# Side-chain substitutions in a nanobody against phosphoglycerate mutase

The target was phosphoglycerate mutase from Eurotiomycetes.

Target sequence: MNRKVHLVRHAEGLHNLRDDPTIPDAPLSERGFDLAEDLGRRFIHDNSDSVGAMLVSPLRRAIQTSLAAFPRVLGAAHYPVNSGRGVRTGGVTLLLDPDLQEISSLACNVGSPPRELLEEFPEMGAQIGGLPSRWFEKTGLWSPARAAVAQRKIRILQRLWDVSEELQSSPDGREDIVVVTHEGIILVLVPDAEVPMGAYRTFTLVKAGTEIVLR

Starting nanobody, numbered sequentially along the chain: QVQLVETGGGLVQAGGSLRLSCAASGNTPEIPMMGWYRQAPGKQRELVAAITKSGVSVYADSVQGRFTISRDNAKNAVYLQMNSLTPEDTAVYFCNADVLGRSILGRQATYWGQGTQVTVSS

Co-folded model of the target and the binder:
């Protein structure tokens, strides 16, 4: 049992390019889209057809990275009709997880309300409709406070374990999990992990007693 | 699986109105997202309007203010009220529904109706 988790850091955002954290829920730059497509080609070259699940931050740049990078993984329903993009049969569903959003309250890290996400990503209406209405407010469960972030880590790792268990019971044999998220969350999950923008690193999900970790 | 049946299309003069209806049937889970797309001759299919189970709606710019989407969750039905119609609204209109499966993997499925013709004459 390998229980692989690929932690992906979103590609270049407009706030990175312009050094401007005041851009609300910053989208990818034009170069960021190119980097995301390159990420996808490198990923497929190295991992083939191993991915059974994908969990993505609901911040725009993470969704954009996922859609640009993974048309050979994600089901065709994630893409405009007649685009020819996405896997027609057996493609992975992109799942949105507010625990994967970036930590800080800088404007670039504050998400968009469901209506704005639906306007940009109409093909993902089912996923967007499942988001808590105020997931983006940086309060409560998703506060940047240290104690709230520690609980996010626990919830993320437990969710990864539960997804991994479901994949192992699935007959199709694709057991890898892709997580598309941000630098801050990656460091919370794996201290000292260095993942450049538009890149990923592969870890093993391990349960030691009651503790779940990525190694 | 979900089966979608559209009704309410037809011929109408410019400035007129039509109301499209679509009902989902079969062994249906809760449907988090329903909507309407349209396809004019020689054009790509495009989103017209969509609405979530909770009532959040979006519209294409070309129909904003003239069309209203609504749904009846008890009937799994979606409606499109189309006012101030112009010849540019002439198209086949398709109902769609997006669902997620109940497993933690949330497998997405998208269902389409067969379409209903709307023709707006000058």
């Amino acid at each position: 049992m390998n229980r692989k988790v690929h932690l992906v850091r979103h590609a270049e955002g407009l706030h990175n390019l312009r050094d401007d954290p005041t851009i609300p829920d910053a989208p990818l730059s034009e170069r960021g889209f190119d980097l995301a497509e390159d990420l996808g080609r490198r990923f497929i070259h190295d991992n083939s057809d191993s991915v059974g699940a994908m969990l993505v931050s609901p911040l725009r740049r993470a969704i954009q990275t996922s859609l640009a990078a993974f048309p050979r993984v994600l089901g065709a329903a994630h893409y405009p009709v007649n685009s020819g993009r996405g896997v027609r049969t057996g493609g992975v569903t992109l799942l949105l997880d507010p625990d994967l959003q970036e930590i800080s309250s800088l404007a670039c890290n504050v998400g968009s309300p469901p209506r704005e996400l639906l306007e940009e990503f109409p093909e993902m209406g089912a996923q967007i409709g499942g988001l808590p209405s105020r997931w983006f407010e940086k309060t409560g469960l998703w506060s940047p406070a240290r104690a709230a972030v520690a609980q996010r880590k626990i919830r993320i790792l437990q969710r990864l374990w539960d997804v991994s268990e479901e994949l192992q019971s699935s007959p199709d044999g694709r057991e890898d999990i892709v997580v598309v998220t941000h630098e801050g969350i990656i460091l919370v999950l794996v201290p000292d992990a260095e993942v450049p923008m538009g890149a990923y690193r592969t870890f093993t999900l391990v349960k030691a007693g009651t503790e779940i970790v990525l190694r | 699986q979900v089966q979608l049946v559209e009704t309410g299309g037809g011929l109408v003069q410019a400035g007129g109105s039509l109301r499209l209806s679509c009902a989902a049937s079969g062994n249906t889970p809760e449907i988090p997202m329903m909507g309407w797309y349209r396809q004019a001759p020689g054009k790509q299919r495009e989103l017209v309007a969509a609405i979530t189970k909770s009532g959040v709606s979006v519209y294409a710019d070309s129909v904003q203010g003239r069309f209203t989407i609504s749904r009846d969750n008890a009937k799994n039905a979606v409606y499109l009220q189309m006012n101030s119609l112009t010849p540019e609204d002439t198209a086949v209109y398709f109902c769609n529904a997006d669902v997620l499966g109940r497993s933690i993997l949330g497998r997405q499925a998208t269902y389409w109706g067969q379409g209903t013709q709307v023709t707006v004459s000058s």

All structures and effects described here were computed, not measured in experiments.

## CDR3 and the target helices

The first design carried L105T+Q108M. Binder Leu105 had packed against target Glu166 and Leu167. Binder Gln108 had rested on target Ala77 and Thr93, with hydrogen bonds to His78, Gln127 and the backbone of Glu123, and from its own backbone to Thr93. The pair was predicted to be detrimental to binding, so the starting sequence remained the parent. Thr105 added a hydrogen bond to Glu166, while Met108 kept the packing and the backbone bond but lost the others. Either substitution could have been responsible.

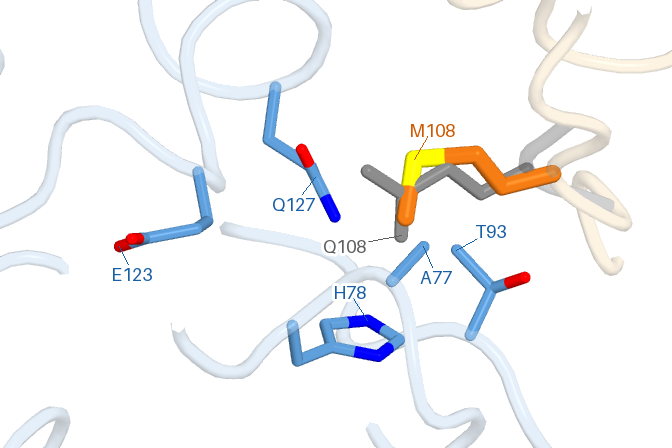
Q108M beside target Ala77, His78, Thr93, Glu123 and Gln127, with the old side chain gray, the new one orange and the target blue. Only one of the repeated predictions is pictured each time, with dashes for its possible hydrogen bonds; the text goes by what most predictions agree on, which may be fewer bonds.

In L100I+I104V, binder Leu100 had lain against target Ala126 and Gln127, and binder Ile104 against Asp162, Val163 and Glu166. This design engaged the target less strongly than the parent in the prediction. Both new residues kept those partners, although binder Leu47 lost target Pro122. Branching nearer the backbone at 100, or a shorter side chain at 104, may have loosened the fit.

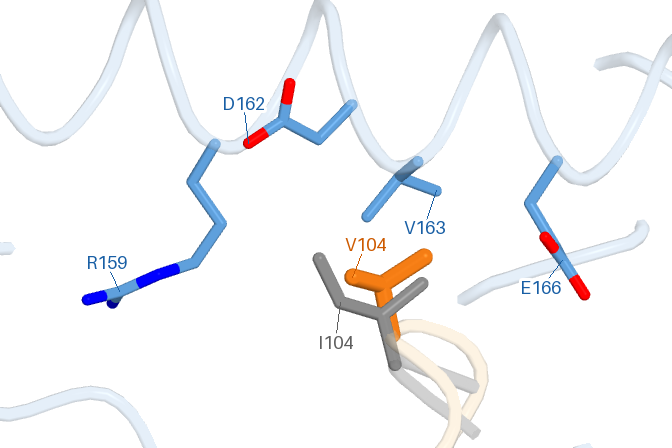
I104V with target Arg159, Asp162, Val163 and Glu166.

Q108Y replaced the binder's glutamine beside target Ala77, His78 and Thr93. The target was expected to find this a far looser partner. No reliable pose emerged; the rigid aromatic ring was perhaps too large for the site.

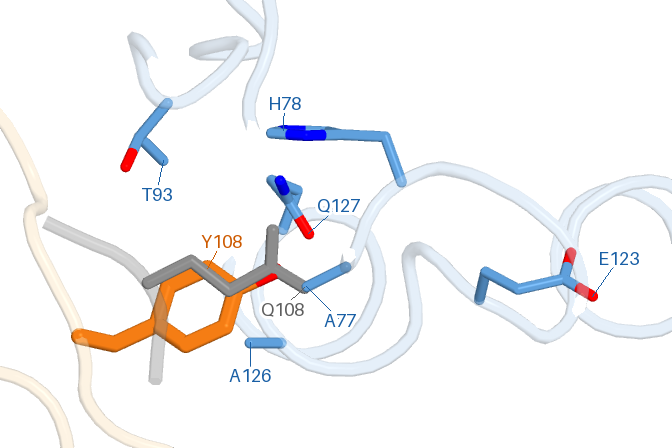
Q108Y with target Ala77, His78, Thr93, Glu123 and Gln127.

V99W+L100N changed binder Val99, which had only grazed target Ala126, and Leu100, which had packed on Ala126 and Gln127. The predicted change in binding was a large decrease. The complex could not be modelled with confidence, and either the bulky tryptophan or the polar asparagine might have been the cause.

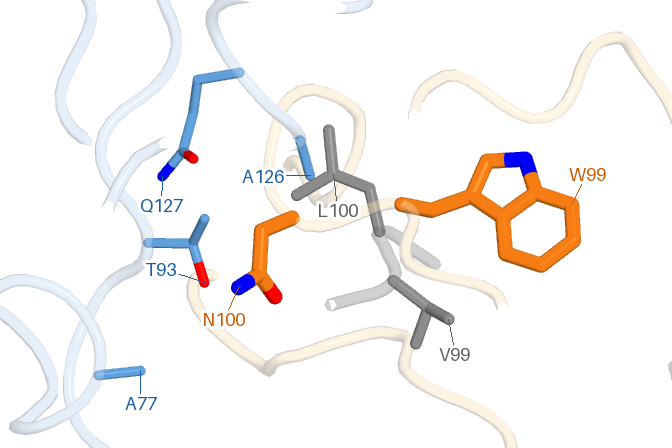
V99W+L100N with target Ala77, Thr93, Ala126 and Gln127.

D98E+L100H paired another replacement of that leucine with a change to binder Asp98, which had lightly touched target Pro122, Glu123, Gly125 and Ala126. The modelled complex appeared much less stable than the parent's. Its pose was uncertain, but chemically the design had kept a negative charge near Glu123 while giving up a nonpolar side chain.

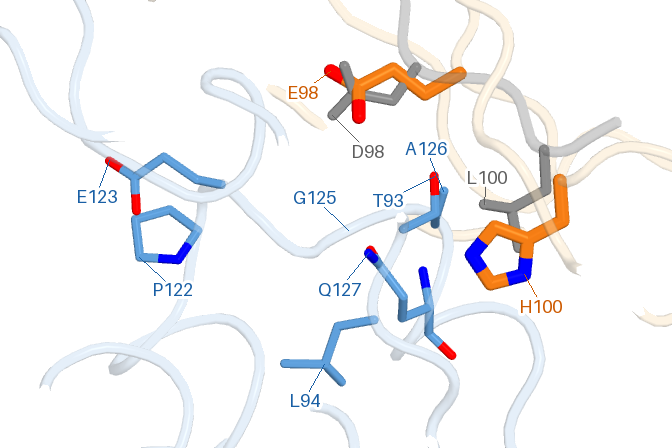
D98E+L100H with target Pro122, Glu123, Gly125, Ala126 and Gln127.

L100Q changed only the binder's leucine over target Ala126 and Gln127. For predicted binding, it was strongly detrimental. Again there was no dependable pose. Glutamine is close to leucine in size, so this isolated substitution suggested a need for nonpolar packing, which could also account for the preceding two designs.

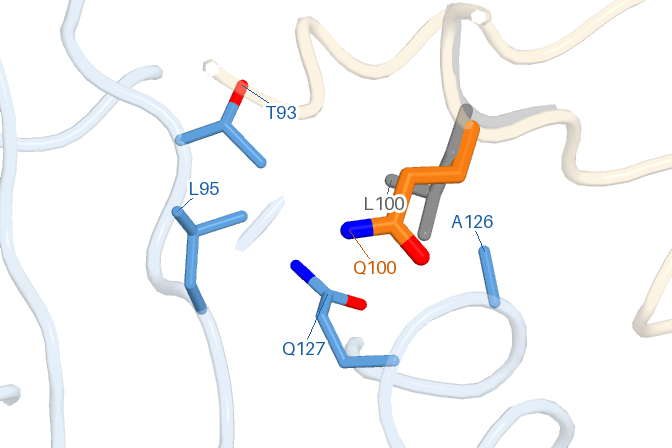
L100Q with target Thr93, Leu95, Ala126 and Gln127.

## CDR3 and the target loops

G106N added a side chain to binder Gly106, which had skimmed target Thr93 and Leu95. The design was predicted to engage the target about as strongly as the parent, which was retained. Asn106 formed a backbone hydrogen bond to Thr93 and the pose shifted. Binder Pro32 and Met33 reached target Gly129, while binder Arg45 and Leu47 left target Val81 and Pro122. Gains and losses apparently balanced.

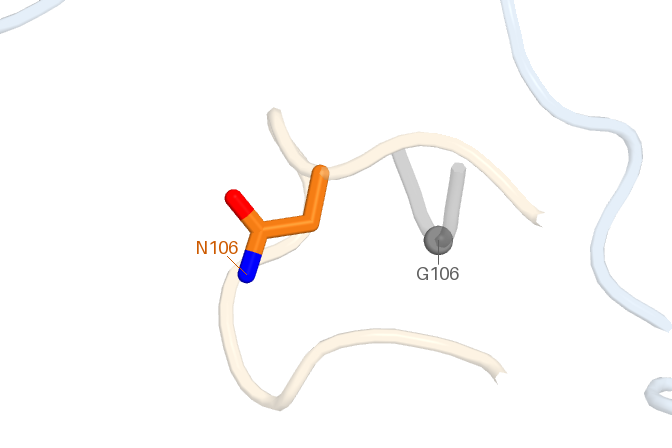
G106N, with the old binder laid onto the new pose and no target residue near enough to draw.

G106S put a smaller side chain on the same binder glycine near target Thr93 and Leu95. This made an apparently looser partner in the prediction. No trustworthy pose was available to explain why serine fared worse than asparagine.

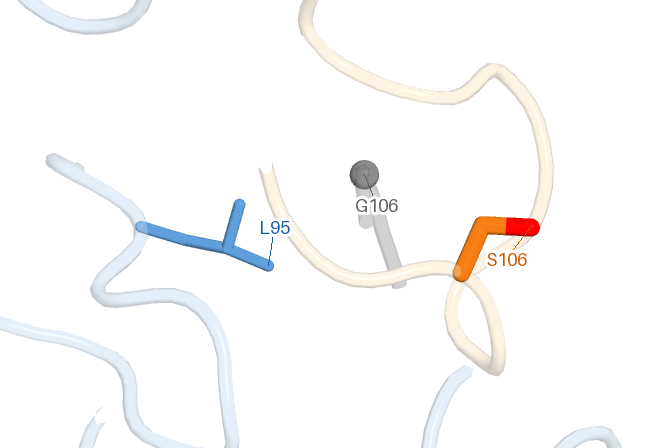
G106S near target Leu95, with the variant laid onto the parent's pose.

D98Q replaced the binder's aspartate, until then in only glancing contact with target Pro122, Glu123, Gly125 and Ala126. Computed binding showed a large increase, and this design became the parent. Gln98 packed against Glu123 and hydrogen-bonded to the backbone of Pro122, Gly125 and Ala126. The likely advantage was a longer, neutral amide that could donate hydrogen bonds to backbone carbonyls, as a carboxylate cannot. Removing a negative charge near Glu123 may also have helped.

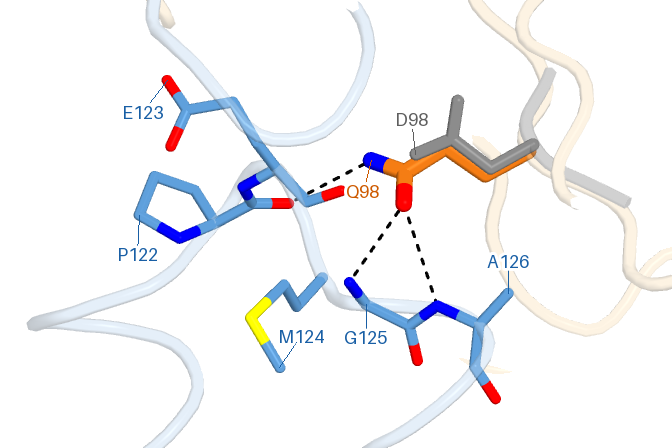
D98Q with target Pro122, Glu123, Met124, Gly125 and Ala126.

Q98H+Q108S replaced both that newly bonded glutamine and binder Gln108, which had packed on target Ala77, His78 and Thr93. The computed complex appeared far less stable than the parent's. His98 lay against Gly125 and Ala126 without the hydrogen bonds, and Ser108 hardly reached its neighbours. Two anchoring points had probably weakened together, though their shares could not be separated.

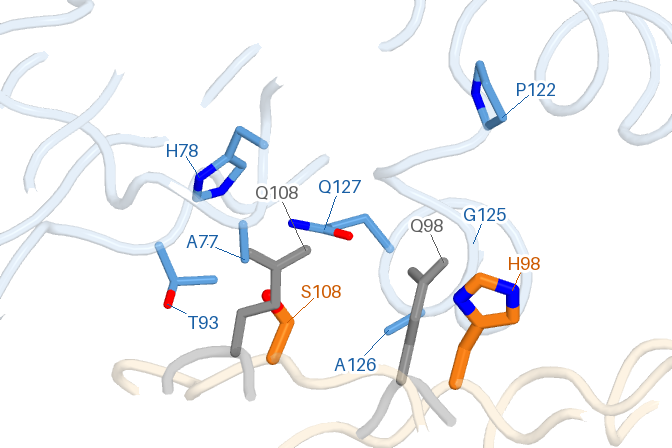
Q98H+Q108S with target Ala77, His78, Thr93, Pro122, Gly125, Ala126 and Gln127.

## The CDR2 and CDR3 contact patches

In S57D+Q108L, binder Ser57 of CDR2 had just brushed target Arg115, while Gln108 had combined its packing with hydrogen bonds to Gln127 and the Glu123 backbone. The pair was predicted to benefit binding and was carried forward with D98Q as the new parent. Asp57 formed a salt bridge and a backbone hydrogen bond with Arg115. Leu108 kept the packing and the backbone bond to Thr93, and binder Arg107 gained its own backbone bond there. Charge pairing and nonpolar fit were both plausible contributors, but neither was tested alone. The side-chain hydrogen bonds of Gln108 were evidently dispensable in this combination.

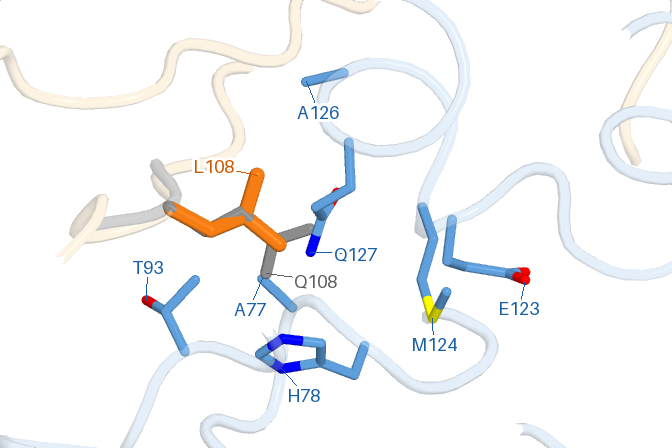
Q108L with target Ala77, His78, Thr93, Glu123 and Gln127.

G106L returned to the binder's glycine at the edge of target Thr93 and Leu95. In the model, it engaged the target less strongly than the parent. Leu106 packed against Leu95, but binder Arg107 lost its bond to Thr93. The new contact may have come at the cost of the loop's backbone geometry.

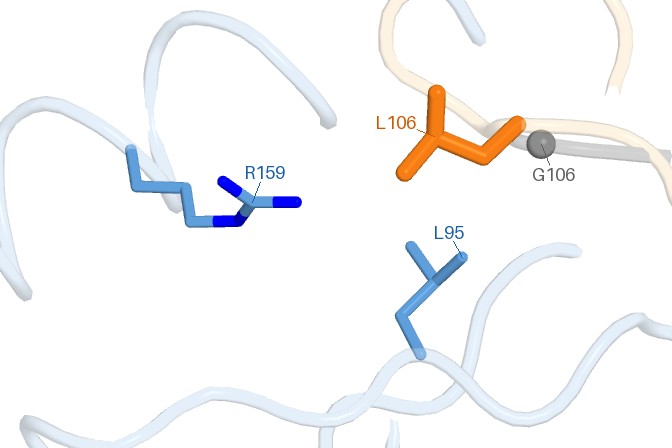
G106L with target Leu95 and Arg159.

V56L lengthened binder Val56, which had rested on target Arg115 and Leu118. The target was expected to find this an essentially unchanged partner, and the parent was kept. Leu56 lay against Pro114 and Arg115 instead, with small gains and losses elsewhere. This patch seemed to accept either aliphatic residue.

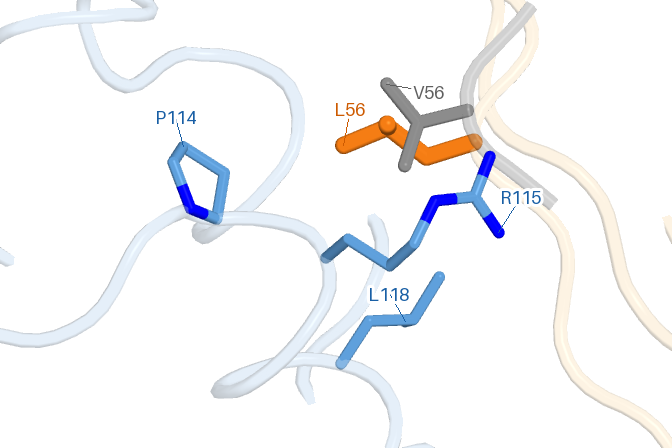
V56L with target Pro114, Arg115 and Leu118.

L100N+S103V altered binder Leu100, seated on target Ala126 and Gln127, and binder Ser103, marginally in contact with Glu166. Predicted binding fell sharply. No convincing pose was found. The result matched the other polar replacements of Leu100 and so said little about Val103.

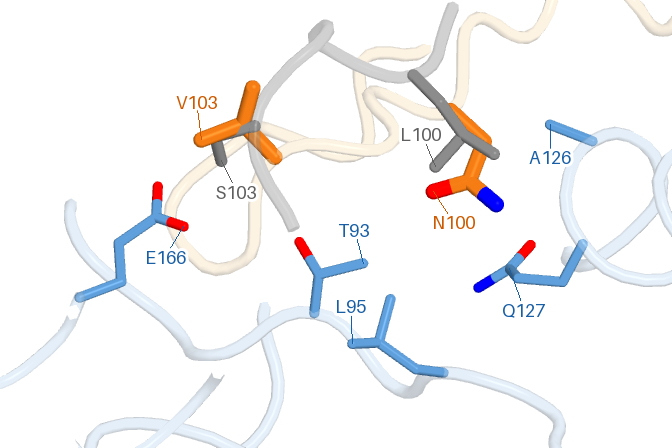
L100N+S103V with target Thr93, Leu95, Ala126, Gln127 and Glu166.

L100I+G106R changed the same binder leucine along with the glycine near target Thr93 and Leu95. The modelled complex appeared less stable than the parent's. Ile100 kept the leucine's partners and Arg106 made only slight contact, while binder Thr52 and Val56 lost target Leu118. Both designs containing Ile100 had now fallen short, though each carried a second substitution.

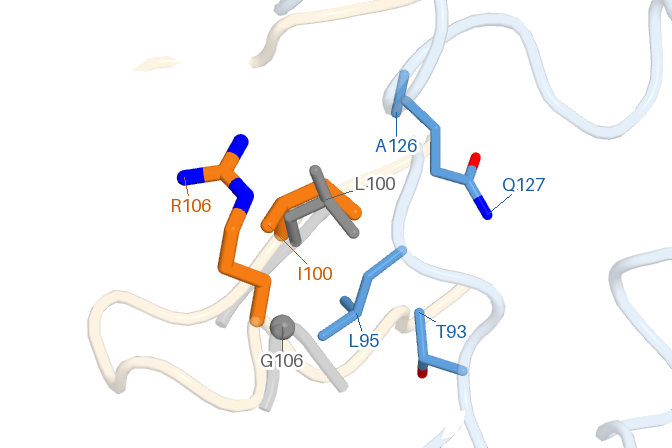
L100I+G106R with target Thr93, Leu95, Ala126 and Gln127.

L105I exchanged the binder's leucine on target Glu166 and Leu167 for its isomer. The effect on predicted binding was neutral, and the parent stayed. Ile105 kept both contacts and reached target Ala53, but binder Leu100 lost Ala126 and Arg107 lost its bond to Thr93. These changes may have cancelled out.

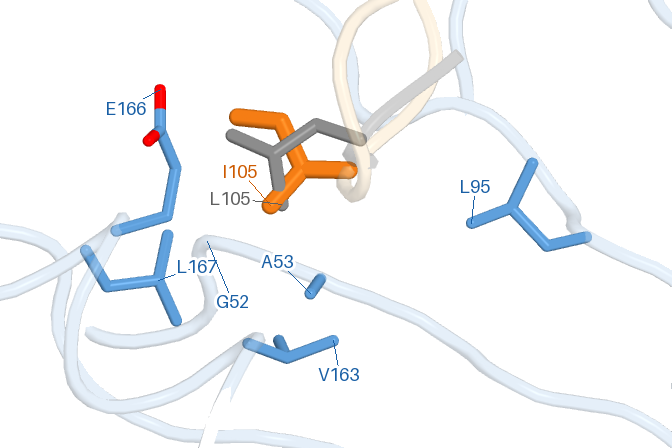
L105I with target Ala53, Val163, Glu166 and Leu167.

D57K+L105Y replaced binder Asp57, the salt-bridge partner of target Arg115, and Leu105, which had packed on Glu166 and Leu167. This design was computed to engage the target much less strongly than the parent. Tyr105 retained the leucine's contacts, whereas Lys57 scarcely touched Arg115. Turning an attractive charge pair into a repulsive one was the likelier cause, although the tyrosine's bulk could have contributed.

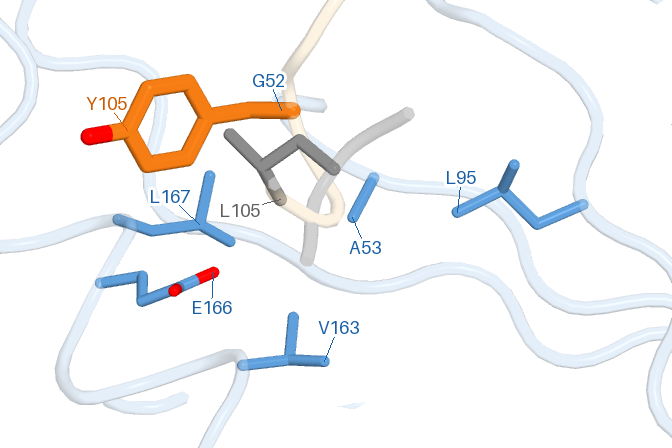
L105Y with target Ala53, Val163, Glu166 and Leu167.

## CDR1 and the target surface around Gly125

In P32G+M33A, binder Pro32 had packed against target Ala126, and binder Met33 against Leu118 and Gly125. The target was expected to find this a tighter partner, and it became the parent. Gly32 made only light contact and Ala33 kept Gly125. In CDR2, Thr52 gained target Gly129 and Val56 traded Leu118 for Pro114. The contacts did not clearly explain the gain; a smaller, more flexible CDR1 may have let the other loops settle better.

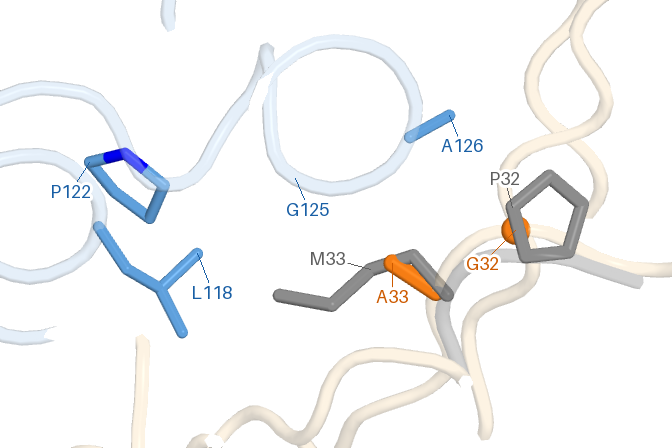
P32G+M33A with target Leu118, Pro122, Gly125 and Ala126.

## What the target favored

The best design overall was P32G+M33A+S57D+D98Q+Q108L, with a confidently modelled interface and predicted binding far better than at the start.

Its sequence: QVQLVETGGGLVQAGGSLRLSCAASGNTPEIGAMGWYRQAPGKQRELVAAITKSGVDVYADSVQGRFTISRDNAKNAVYLQMNSLTPEDTAVYFCNAQVLGRSILGRLATYWGQGTQVTVSS

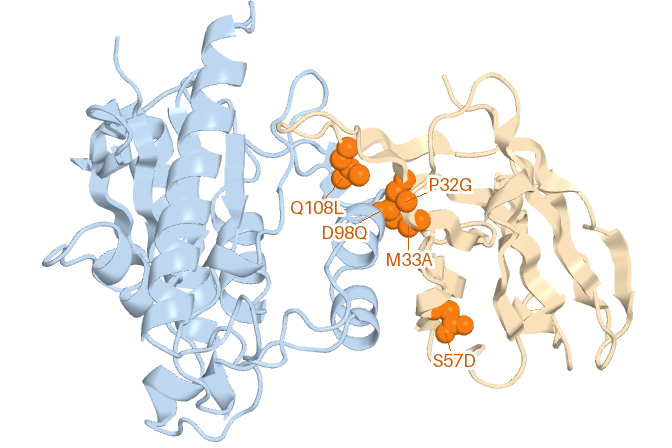
The final complex, with the target pale blue, the binder pale orange and side chains that differ from the start as orange spheres.

The predictions favored a neutral hydrogen-bond donor at binder position 98, where glutamine reached the target backbone at Pro122, Gly125 and Ala126 and gave the clearest gain. Beside it, they favored leucine at 100 over target Ala126 and Gln127. Aliphatic residues completed the CDR3 surface: isoleucine at 104 against target Val163 and its acidic neighbours, leucine or isoleucine at 105 against Leu167, and a medium-sized residue such as leucine at 108 against Ala77, His78 and Thr93.

Elsewhere, the favored binder had aspartate at 57 facing target Arg115, valine or leucine at 56, and small residues at 32 and 33, although the evidence for 57 and CDR1 came from paired substitutions. Its framework residues Arg45, Trp112 and Leu47 rested on target Val81 and Pro122.

The predictions argued most clearly against a polar residue at binder position 100 and tyrosine at 108, and more tentatively against a positive charge at 57 or serine at 108. At 106, no side chain tried improved on glycine.